The binder covers a patch of β-strands and adjoining loops on human neurotrophin-4, where hydrophobic side chains and exposed backbone lie among charged residues.

Target sequence: GVSETAPASRRGELAVCDAVSGWVTDRRTAVDLRGREVEVLGEVPAAGGSPLRQYFFETRCKADNAEEGGPGAGGGGCRGVDRRHWVSECKAKQSYVRALTADAQGRVGWRWIRIDTACVCTLLSRTGRA

Starting antibody Fv: VH: QVQLVQSGAEVKKPGASVKVSCKASGYTFTDYRIHWVRQAPGQGLEWMGYIYYSDKFIKYHQNFKDRVTMTRDTSISTAYMELSRLRSDDTAVYYCARSAFLTGGIDFFDYWGQGTTVTVSS VL: DIVMSQSPSSLSASVGDRVTITCKSSQSLFNSDINKNYLAWYQQKPGKSPKLLIYWASSLQSGVPDRFSGSGSGTDFTLTISSLQPEDFATYYCQQGLTPWTFGQGTKLEIK

A model of the two together, with the target as the first chain:
Amino acid sequence: GVSETAPASRRGELAVCDAVSGWVTDRRTAVDLRGREVEVLGEVPAAGGSPLRQYFFETRCKADNAEEGGPGAGGGGCRGVDRRHWVSECKAKQSYVRALTADAQGRVGWRWIRIDTACVCTLLSRTGRA
Amino acid sequence: QVQLVQSGAEVKKPGASVKVSCKASGYTFTDYRIHWVRQAPGQGLEWMGYIYYSDKFIKYHQNFKDRVTMTRDTSISTAYMELSRLRSDDTAVYYCARSAFLTGGIDFFDYWGQGTTVTVSS
Amino acid sequence: DIVMSQSPSSLSASVGDRVTITCKSSQSLFNSDINKNYLAWYQQKPGKSPKLLIYWASSLQSGVPDRFSGSGSGTDFTLTISSLQPEDFATYYCQQGLTPWTFGQGTKLEIK
Repeated sequence: GVSETAPASRRGELAVCDAVSGWVTDRRTAVDLRGREVEVLGEVPAAGGSPLRQYFFETRCKADNAEEGGPGAGGGGCRGVDRRHWVSECKAKQSYVRALTADAQGRVGWRWIRIDTACVCTLLSRTGRA
Repeated sequence: QVQLVQSGAEVKKPGASVKVSCKASGYTFTDYRIHWVRQAPGQGLEWMGYIYYSDKFIKYHQNFKDRVTMTRDTSISTAYMELSRLRSDDTAVYYCARSAFLTGGIDFFDYWGQGTTVTVSS
Repeated sequence: DIVMSQSPSSLSASVGDRVTITCKSSQSLFNSDINKNYLAWYQQKPGKSPKLLIYWASSLQSGVPDRFSGSGSGTDFTLTISSLQPEDFATYYCQQGLTPWTFGQGTKLEIK
């Protein structure tokens, strides 16, 4: 007998930029809300226990390999963008997180720092309008 | 069991340089800053600077900035302090000490080396 | 630079006495974000390296007898030894924990 043909495949969601996520365990410096460089502490106090390591979950654009030319940092452009009208680029975007840090004088405190949290498509119109 | 062991006493003439070593044991060397503090005879304590993990994390006190070099060799858990263009008023005991800045924000000196006497005389 | 001033410069006392040593800083050492003061106390015996007694103004370092205590906040700090023992005769230093790190001039505690 003839086996039943599967339904036409439907496309899943595709990101317009490829990203890589992971824990950053070695961040030593960062930029705060006022644009100043701060030192990032490696540990934070934990209630009733040993200190916890201060790690940050970051998402940045996947680096392009020369062979792929995909939508990552370094020039592949964004997936699905009309190149006749747009120059496109995948860019890391930053968000603020609270972190235990020290200022230039060594004052320890919780501060908002910028970390990479997304890879987003940025478009520039070829006519120079956004 | 945390221990900082320093190199032996040095006698130097004015204008020379001295390099003091500080070998650490009993803990993870790269998790702690190593500070250098000196004490002239009959005087108090004077902080000179610190080094941590790599040479990117070095701070010198302004009074020593152009004469002191702090380095380290993490493979043998050893910190070094070199003071150049020595003067008679550099005669002092030089201590290394660790602090736990990254392991809880404690930047106080919980363990000290035994001290290295440096005598500068003509 | 934050200047640290200790008083007295020297002190004579007997075994069993209660002793206080004060330390003043030229600016506040209090950090309201973490509710802590950047102040430590050290003991130094002749020919020996300093030994940490108290950190964060009032926290007792591991292995230090509980006859030692620290108090104070802001610019004024006190080290107290509740009942002197023979091994407590030494020079005591306060230290502020901000860059650049500075020490008080010391307080020599002598046997009476």

All structures here are computed, so every effect on binding is a prediction rather than a measurement. Numbering is sequential along each chain. Binder residues are labelled VH or VL, and unlabelled residues belong to the target.

At the start, VH Arg33 forms a salt bridge with Glu39, and CDR-H3 lies against Leu41, Gly42 and Glu43. The VL loops follow the stretch from Gln105 to Gly109, making several hydrogen bonds to its backbone. This design is the current lead.

In this binder, the CDR-H3 changes VH Phe101→Arg, VH Leu102→Lys and VH Thr103→Gly leave predicted binding about the same. The phenyl ring's packing against Glu39, Leu41 and Ala102 disappears, and neither new cation finds a steady partner. The glycine takes over the leucine's backbone hydrogen bond to Glu43. The pose shifts, and new contacts with Arg28, Thr29 and Ala104 may compensate.

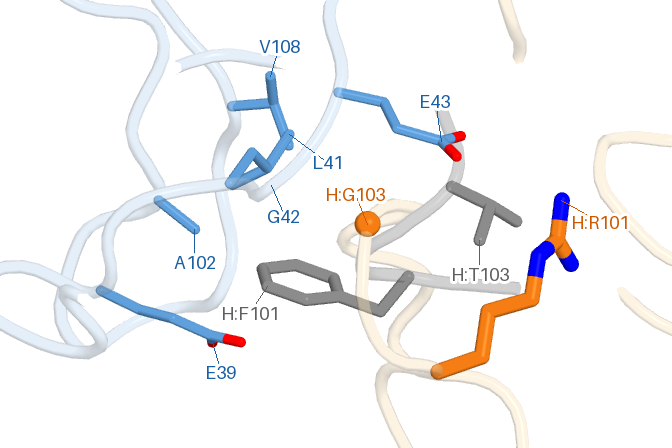
VH Thr103→Gly and VH Phe101→Arg near target Glu39, Leu41 and Glu43, with old side chains gray, new ones orange and target residues blue. Each close-up shows one of several predicted models, with close polar atoms joined by dashes; only those that persist from model to model count as bonds in the text.

With VH Phe57→Asp, VL Phe30→Tyr, VL Asn31→Glu and VL Leu98→Ala, the binder is predicted to bind less readily. In the lead, VH Phe57 rests on Thr29, VL Leu98 covers Gly106 and Arg107, and the two CDR-L1 residues hydrogen-bond to Arg107 and Val108. Lost packing could contribute, but the variant cannot be placed reliably on the target.

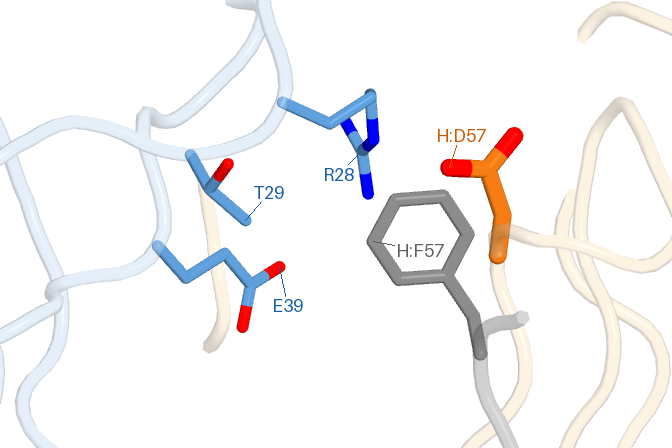
VH Phe57→Asp with target Arg28, Thr29 and Glu39.

Judged against the current lead, the variant with VH Phe101→Lys, VL Asn31→Val and VL Leu98→Tyr has a looser predicted hold. Two packing side chains are replaced, and valine cannot reproduce the asparagine's hydrogen bond to the Val108 backbone. Without a trustworthy pose, the cause stays open.

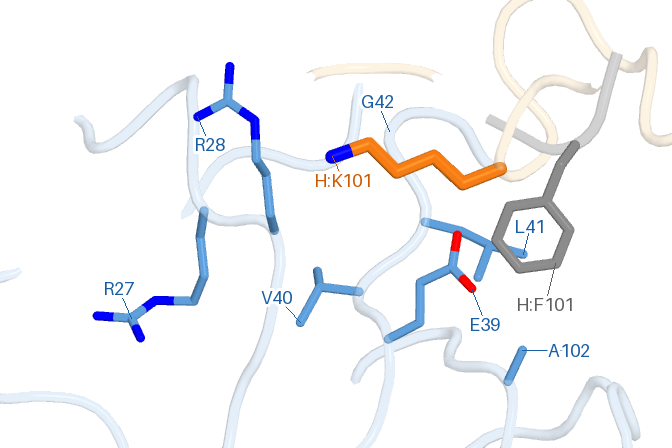
VH Phe101→Lys with target Glu39, Leu41 and Ala102.

VH Asp107→Asn boosts predicted binding. The CDR-H3 aspartate has no stable partner, whereas asparagine hydrogen-bonds to the Gly106 backbone. A neutral amide can donate a hydrogen bond, so it plausibly suits this exposed backbone better than a carboxylate. Elsewhere, VH Thr30 gains Arg28, VH Tyr52 meets Glu39 and VH Ile106 reaches Leu41. This variant becomes the current lead.

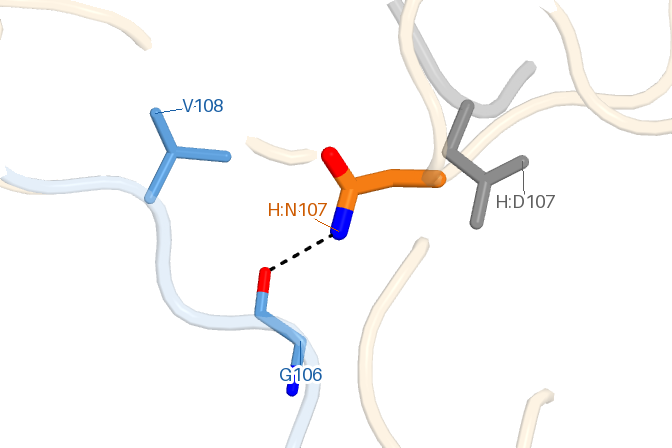
VH Asp107→Asn with target Gly106 and Val108.

Given VH Thr30→Asp, VH Phe101→Lys, VH Asn107→Arg and VL Phe30→Leu, the binder is expected to bind far less readily. The changes replace the hydrogen-bond partners of both Arg28 and Gly106, along with a ring resting on Gly42. Arginine may be too long for the asparagine's site, but the modelled pose is too uncertain to single out any change.

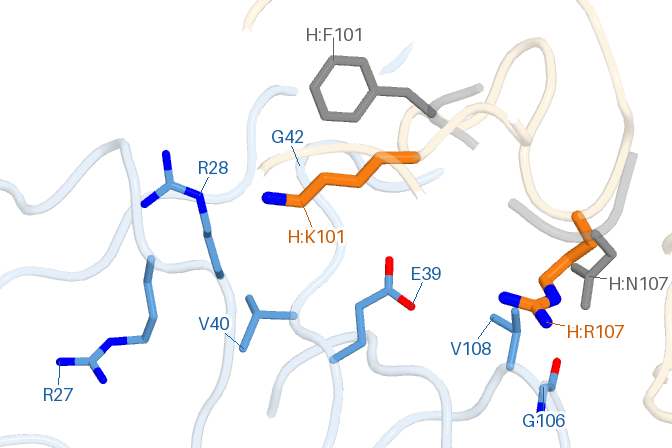
VH Phe101→Lys and VH Asn107→Arg with target Glu39, Gly42 and Gly106.

Against the current lead, the variant with VH Tyr52→Ser, VH Leu102→Ser, VL Phe30→Leu and VL Gly97→His has a looser computed hold. VH Ser52 trades packing on Glu39 for a hydrogen bond, and VH Ser102 still meets Glu43. Neither new VL residue engages the target. VL Leu98, next to the histidine, loses Gly106 and Arg107, which may explain the decline.

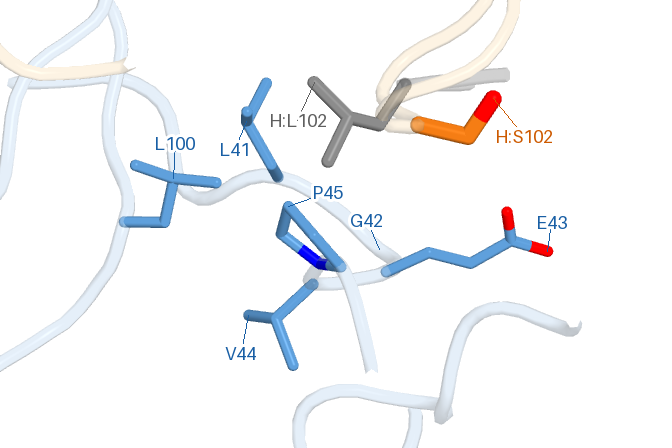
VH Leu102→Ser with target Gly42, Glu43 and Val44.

In this binder, VH Gly105→Lys probably reduces predicted binding. Neither residue holds a target contact, and the gains elsewhere do not explain a loss. CDR-H3 may depend on glycine's backbone freedom here.

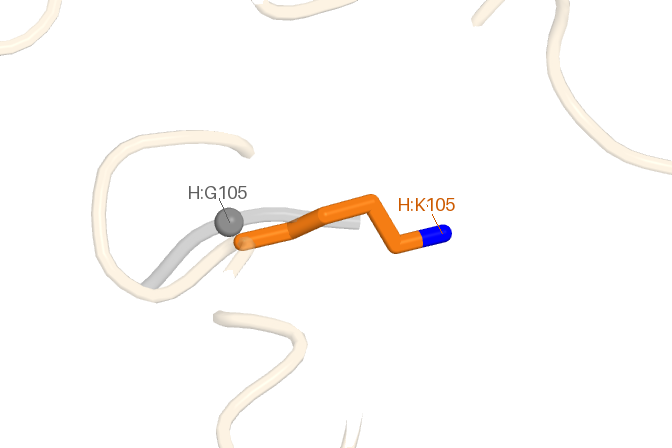
VH Gly105→Lys, with no target residue near enough to draw.

With VH Asp55→Glu, VH Leu102→Ser, VH Asn107→His and VL Phe30→Leu, the binder is predicted to bind much as before. Histidine, also a donor, keeps the bond to Gly106. The serine only grazes Glu43 and Pro51, and the other new residues lack steady partners. In a shifted pose, VH Phe101 gains Arg53 while VL Ile34 leaves Val108. The lead stands.

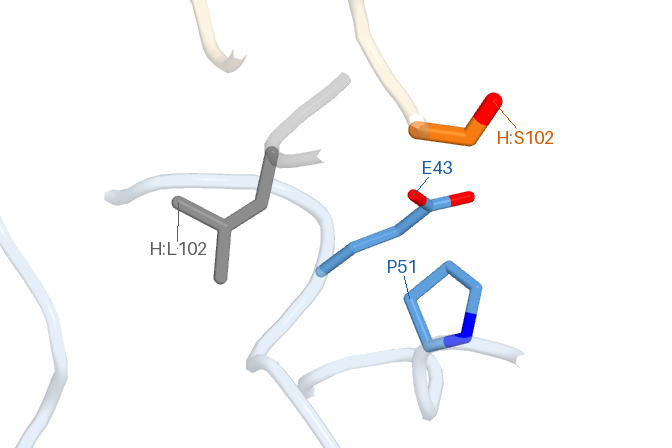
VH Leu102→Ser with target Glu43 and Pro51, the old binder overlaid on the new pose.

Compared with the current lead, the variant with VH Lys56→Arg, VH Leu102→Asp, VH Asn107→His and VL Tyr38→Phe has a looser modelled hold. The arginine gains a salt bridge to Glu37, but the aspartate puts negative charge beside Glu43. Phenylalanine lacks the hydroxyl that bonds to the Val108 backbone, and VL Ile34 and VL Leu98 lose packing. These costs plausibly outweigh the new bridge.

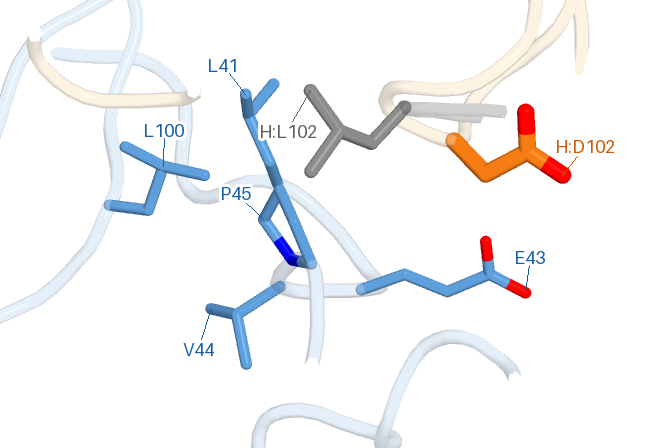
VH Leu102→Asp with target Leu41, Glu43 and Val44.

Together, VH Leu102→Ile, VL Thr99→Ile and VL Trp101→Val do not appreciably alter predicted binding. VL Ile99 keeps the packing and backbone bond with Gln105, as fits a bond that needs no particular side chain. VL position 101 has no steady contact either way. VH Ile102 leaves Glu43 and VH Asn107 loses its Gly106 bond, perhaps offset by gains at Glu37, Val44 and Gly109. None of the changes is kept.

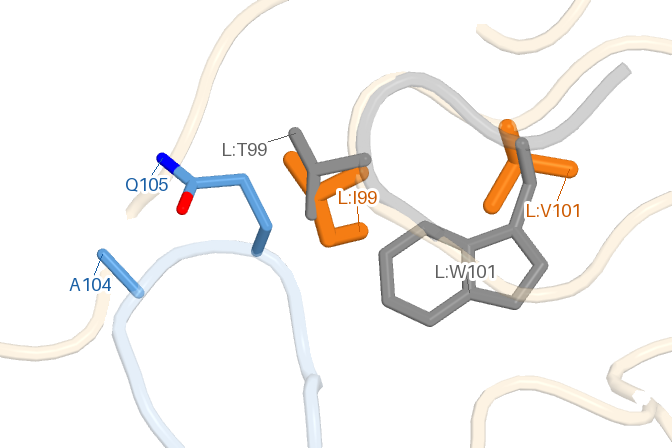
VL Thr99→Ile and VL Trp101→Val with target Ala104 and Gln105.

After VH Ile106→Asn, the binder is expected to bind about as before. Isoleucine covers hydrophobic Leu41 and Val108, and the polar replacement holds neither. Other contacts rearrange, including a new salt bridge from VH Lys56 to Glu37, and may make up the difference. The lead keeps isoleucine.

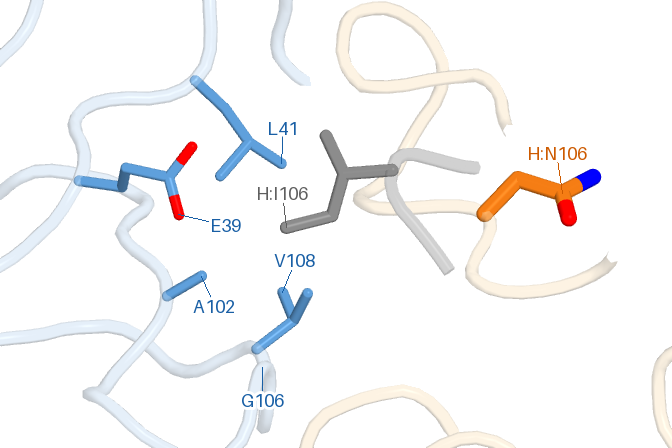
VH Ile106→Asn with target Leu41, Ala102 and Val108.

Judged against the current lead, the variant with VL Phe30→Leu, VL Asn37→Tyr and VL Pro100→Asp has a slightly firmer predicted hold. The old phenylalanine only brushes Arg107, and no new residue makes a steady contact, so the effect may come through loop shape. Contacts form with Glu37, Gln105 and Gly109, while some with Arg28 and Val108 lapse. All three changes enter the current lead.

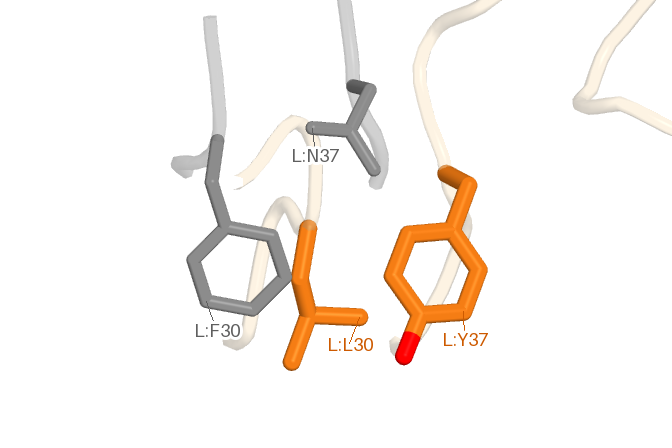
VL Phe30→Leu and VL Asn37→Tyr, with no target residue within drawing range.

In this binder, VH Phe101→Arg alone leaves computed binding essentially unchanged. A glancing contact with Gly42 gives way to a hydrogen bond with the Val40 backbone. The ring appears dispensable, but the new bond brings no clear advantage, and the lead stands.

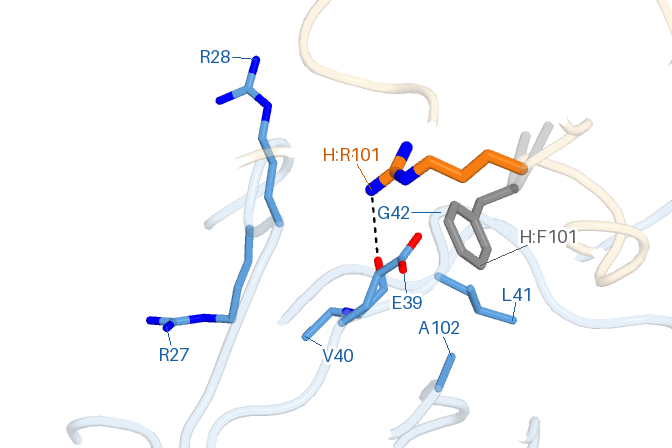
VH Phe101→Arg with target Glu39, Val40 and Gly42.

With VL Trp101→Thr, the binder is again predicted to bind as before. In the current lead this CDR-L3 tryptophan lies against Gly106, a contact the smaller threonine gives up. New VH hydrogen bonds to the backbone of Asp103 and Ala104 may balance that loss and others at Gln105 and Trp110. Tryptophan stays.

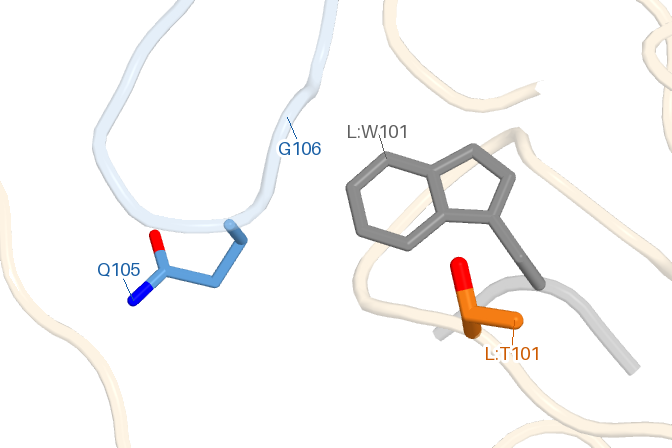
VL Trp101→Thr with target Gln105 and Gly106.

Relative to the current lead, the variant with VH Tyr32→His, VH Ser54→Asp, VH Ser99→Gly and VH Phe101→Arg has a slightly firmer modelled hold. The first three positions have no steady target contact before or after. The arginine sits near Arg28, a potentially repulsive pairing, while VH Tyr50 gains a bond to the Ala104 backbone. That bond also appears with the arginine alone, so the contacts do not explain the gain. All four changes are carried forward.

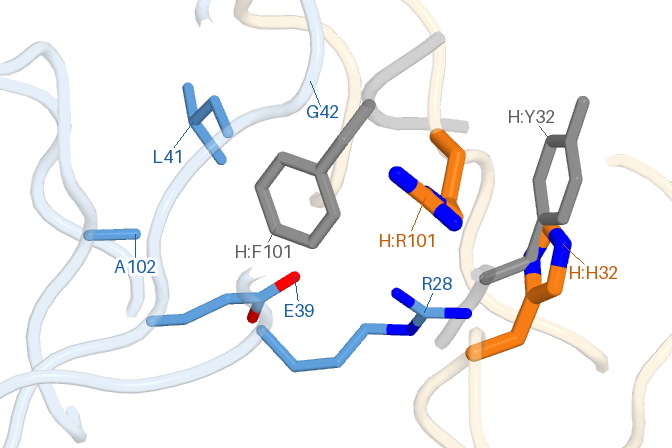
VH Phe101→Arg and VH Tyr32→His with target Arg28, Glu39 and Gly42.

In this binder, VH Tyr52→Ser, VH Leu102→Ser and VL Lys36→Leu make little difference to predicted binding. VH Ser52 again swaps packing on Glu39 for a hydrogen bond, VH Ser102 skims Glu43 and Pro51, and VL Leu36 finds a nonpolar partner in Pro45. Bonds to Arg28 appear as contacts with Thr29, Ala104 and Val108 are lost, apparently an even trade. The lead is unchanged.

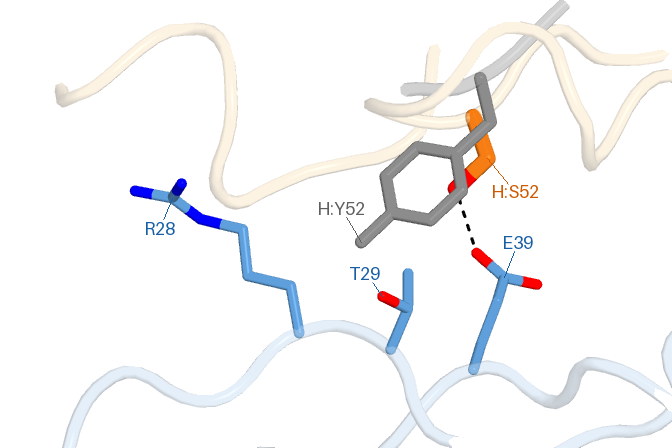
VH Tyr52→Ser with target Arg28, Thr29 and Glu39.

The best design carries Tyr32→His, Ser54→Asp, Ser99→Gly, Phe101→Arg and Asp107→Asn in VH, and Phe30→Leu, Asn37→Tyr and Pro100→Asp in VL. It is predicted to bind far better than the start, with moderate confidence in the modelled interface.

Final sequence: VH: QVQLVQSGAEVKKPGASVKVSCKASGYTFTDHRIHWVRQAPGQGLEWMGYIYYDDKFIKYHQNFKDRVTMTRDTSISTAYMELSRLRSDDTAVYYCARGARLTGGINFFDYWGQGTTVTVSS VL: DIVMSQSPSSLSASVGDRVTITCKSSQSLLNSDINKYYLAWYQQKPGKSPKLLIYWASSLQSGVPDRFSGSGSGTDFTLTISSLQPEDFATYYCQQGLTDWTFGQGTKLEIK

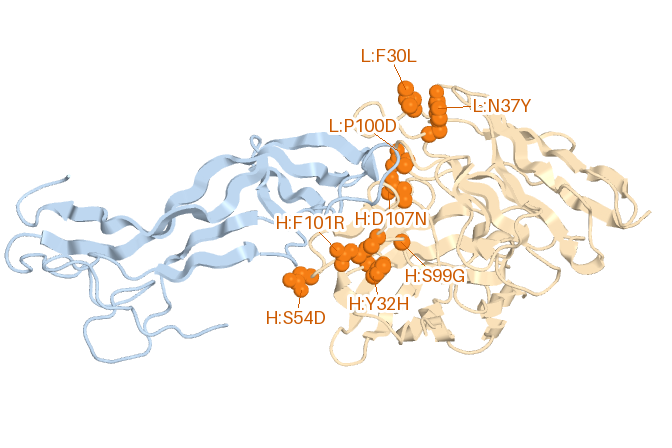
The final complex, with the target pale blue, the binder pale orange and side chains that differ from the start as orange spheres.

The predictions favor a binder that pairs with the target's exposed backbone from Asp103 to Trp110. The clearest preference is for a compact, neutral donor at VH 107, facing Gly106, since asparagine there is the only change that helps in isolation. VH Tyr50, VL Asn31, VL Asp33 and the backbone of VL Asp100 add hydrogen bonds along this stretch, while VH Ile106, VL Ile34 and VL Tyr38 give Val108 nonpolar cover. Across the patch, VH Arg33 and VH Asp31 supply opposite charges for Glu39 and Arg28, and the aromatic VH Tyr53 and VH Phe57 cover Thr29. VH 101, VH 106 and VL 101 each tolerate a quite different side chain.

The models lean toward keeping glycine at VH 105. They also caution against an acid at VH 102 beside Glu43, arginine at VH 107, and removing the hydrogen-bonding groups of VL Asn31 or VL Tyr38. Replacing VH Phe57 or VL Leu98 looks risky too, though all these warnings come from combined changes and none is isolated.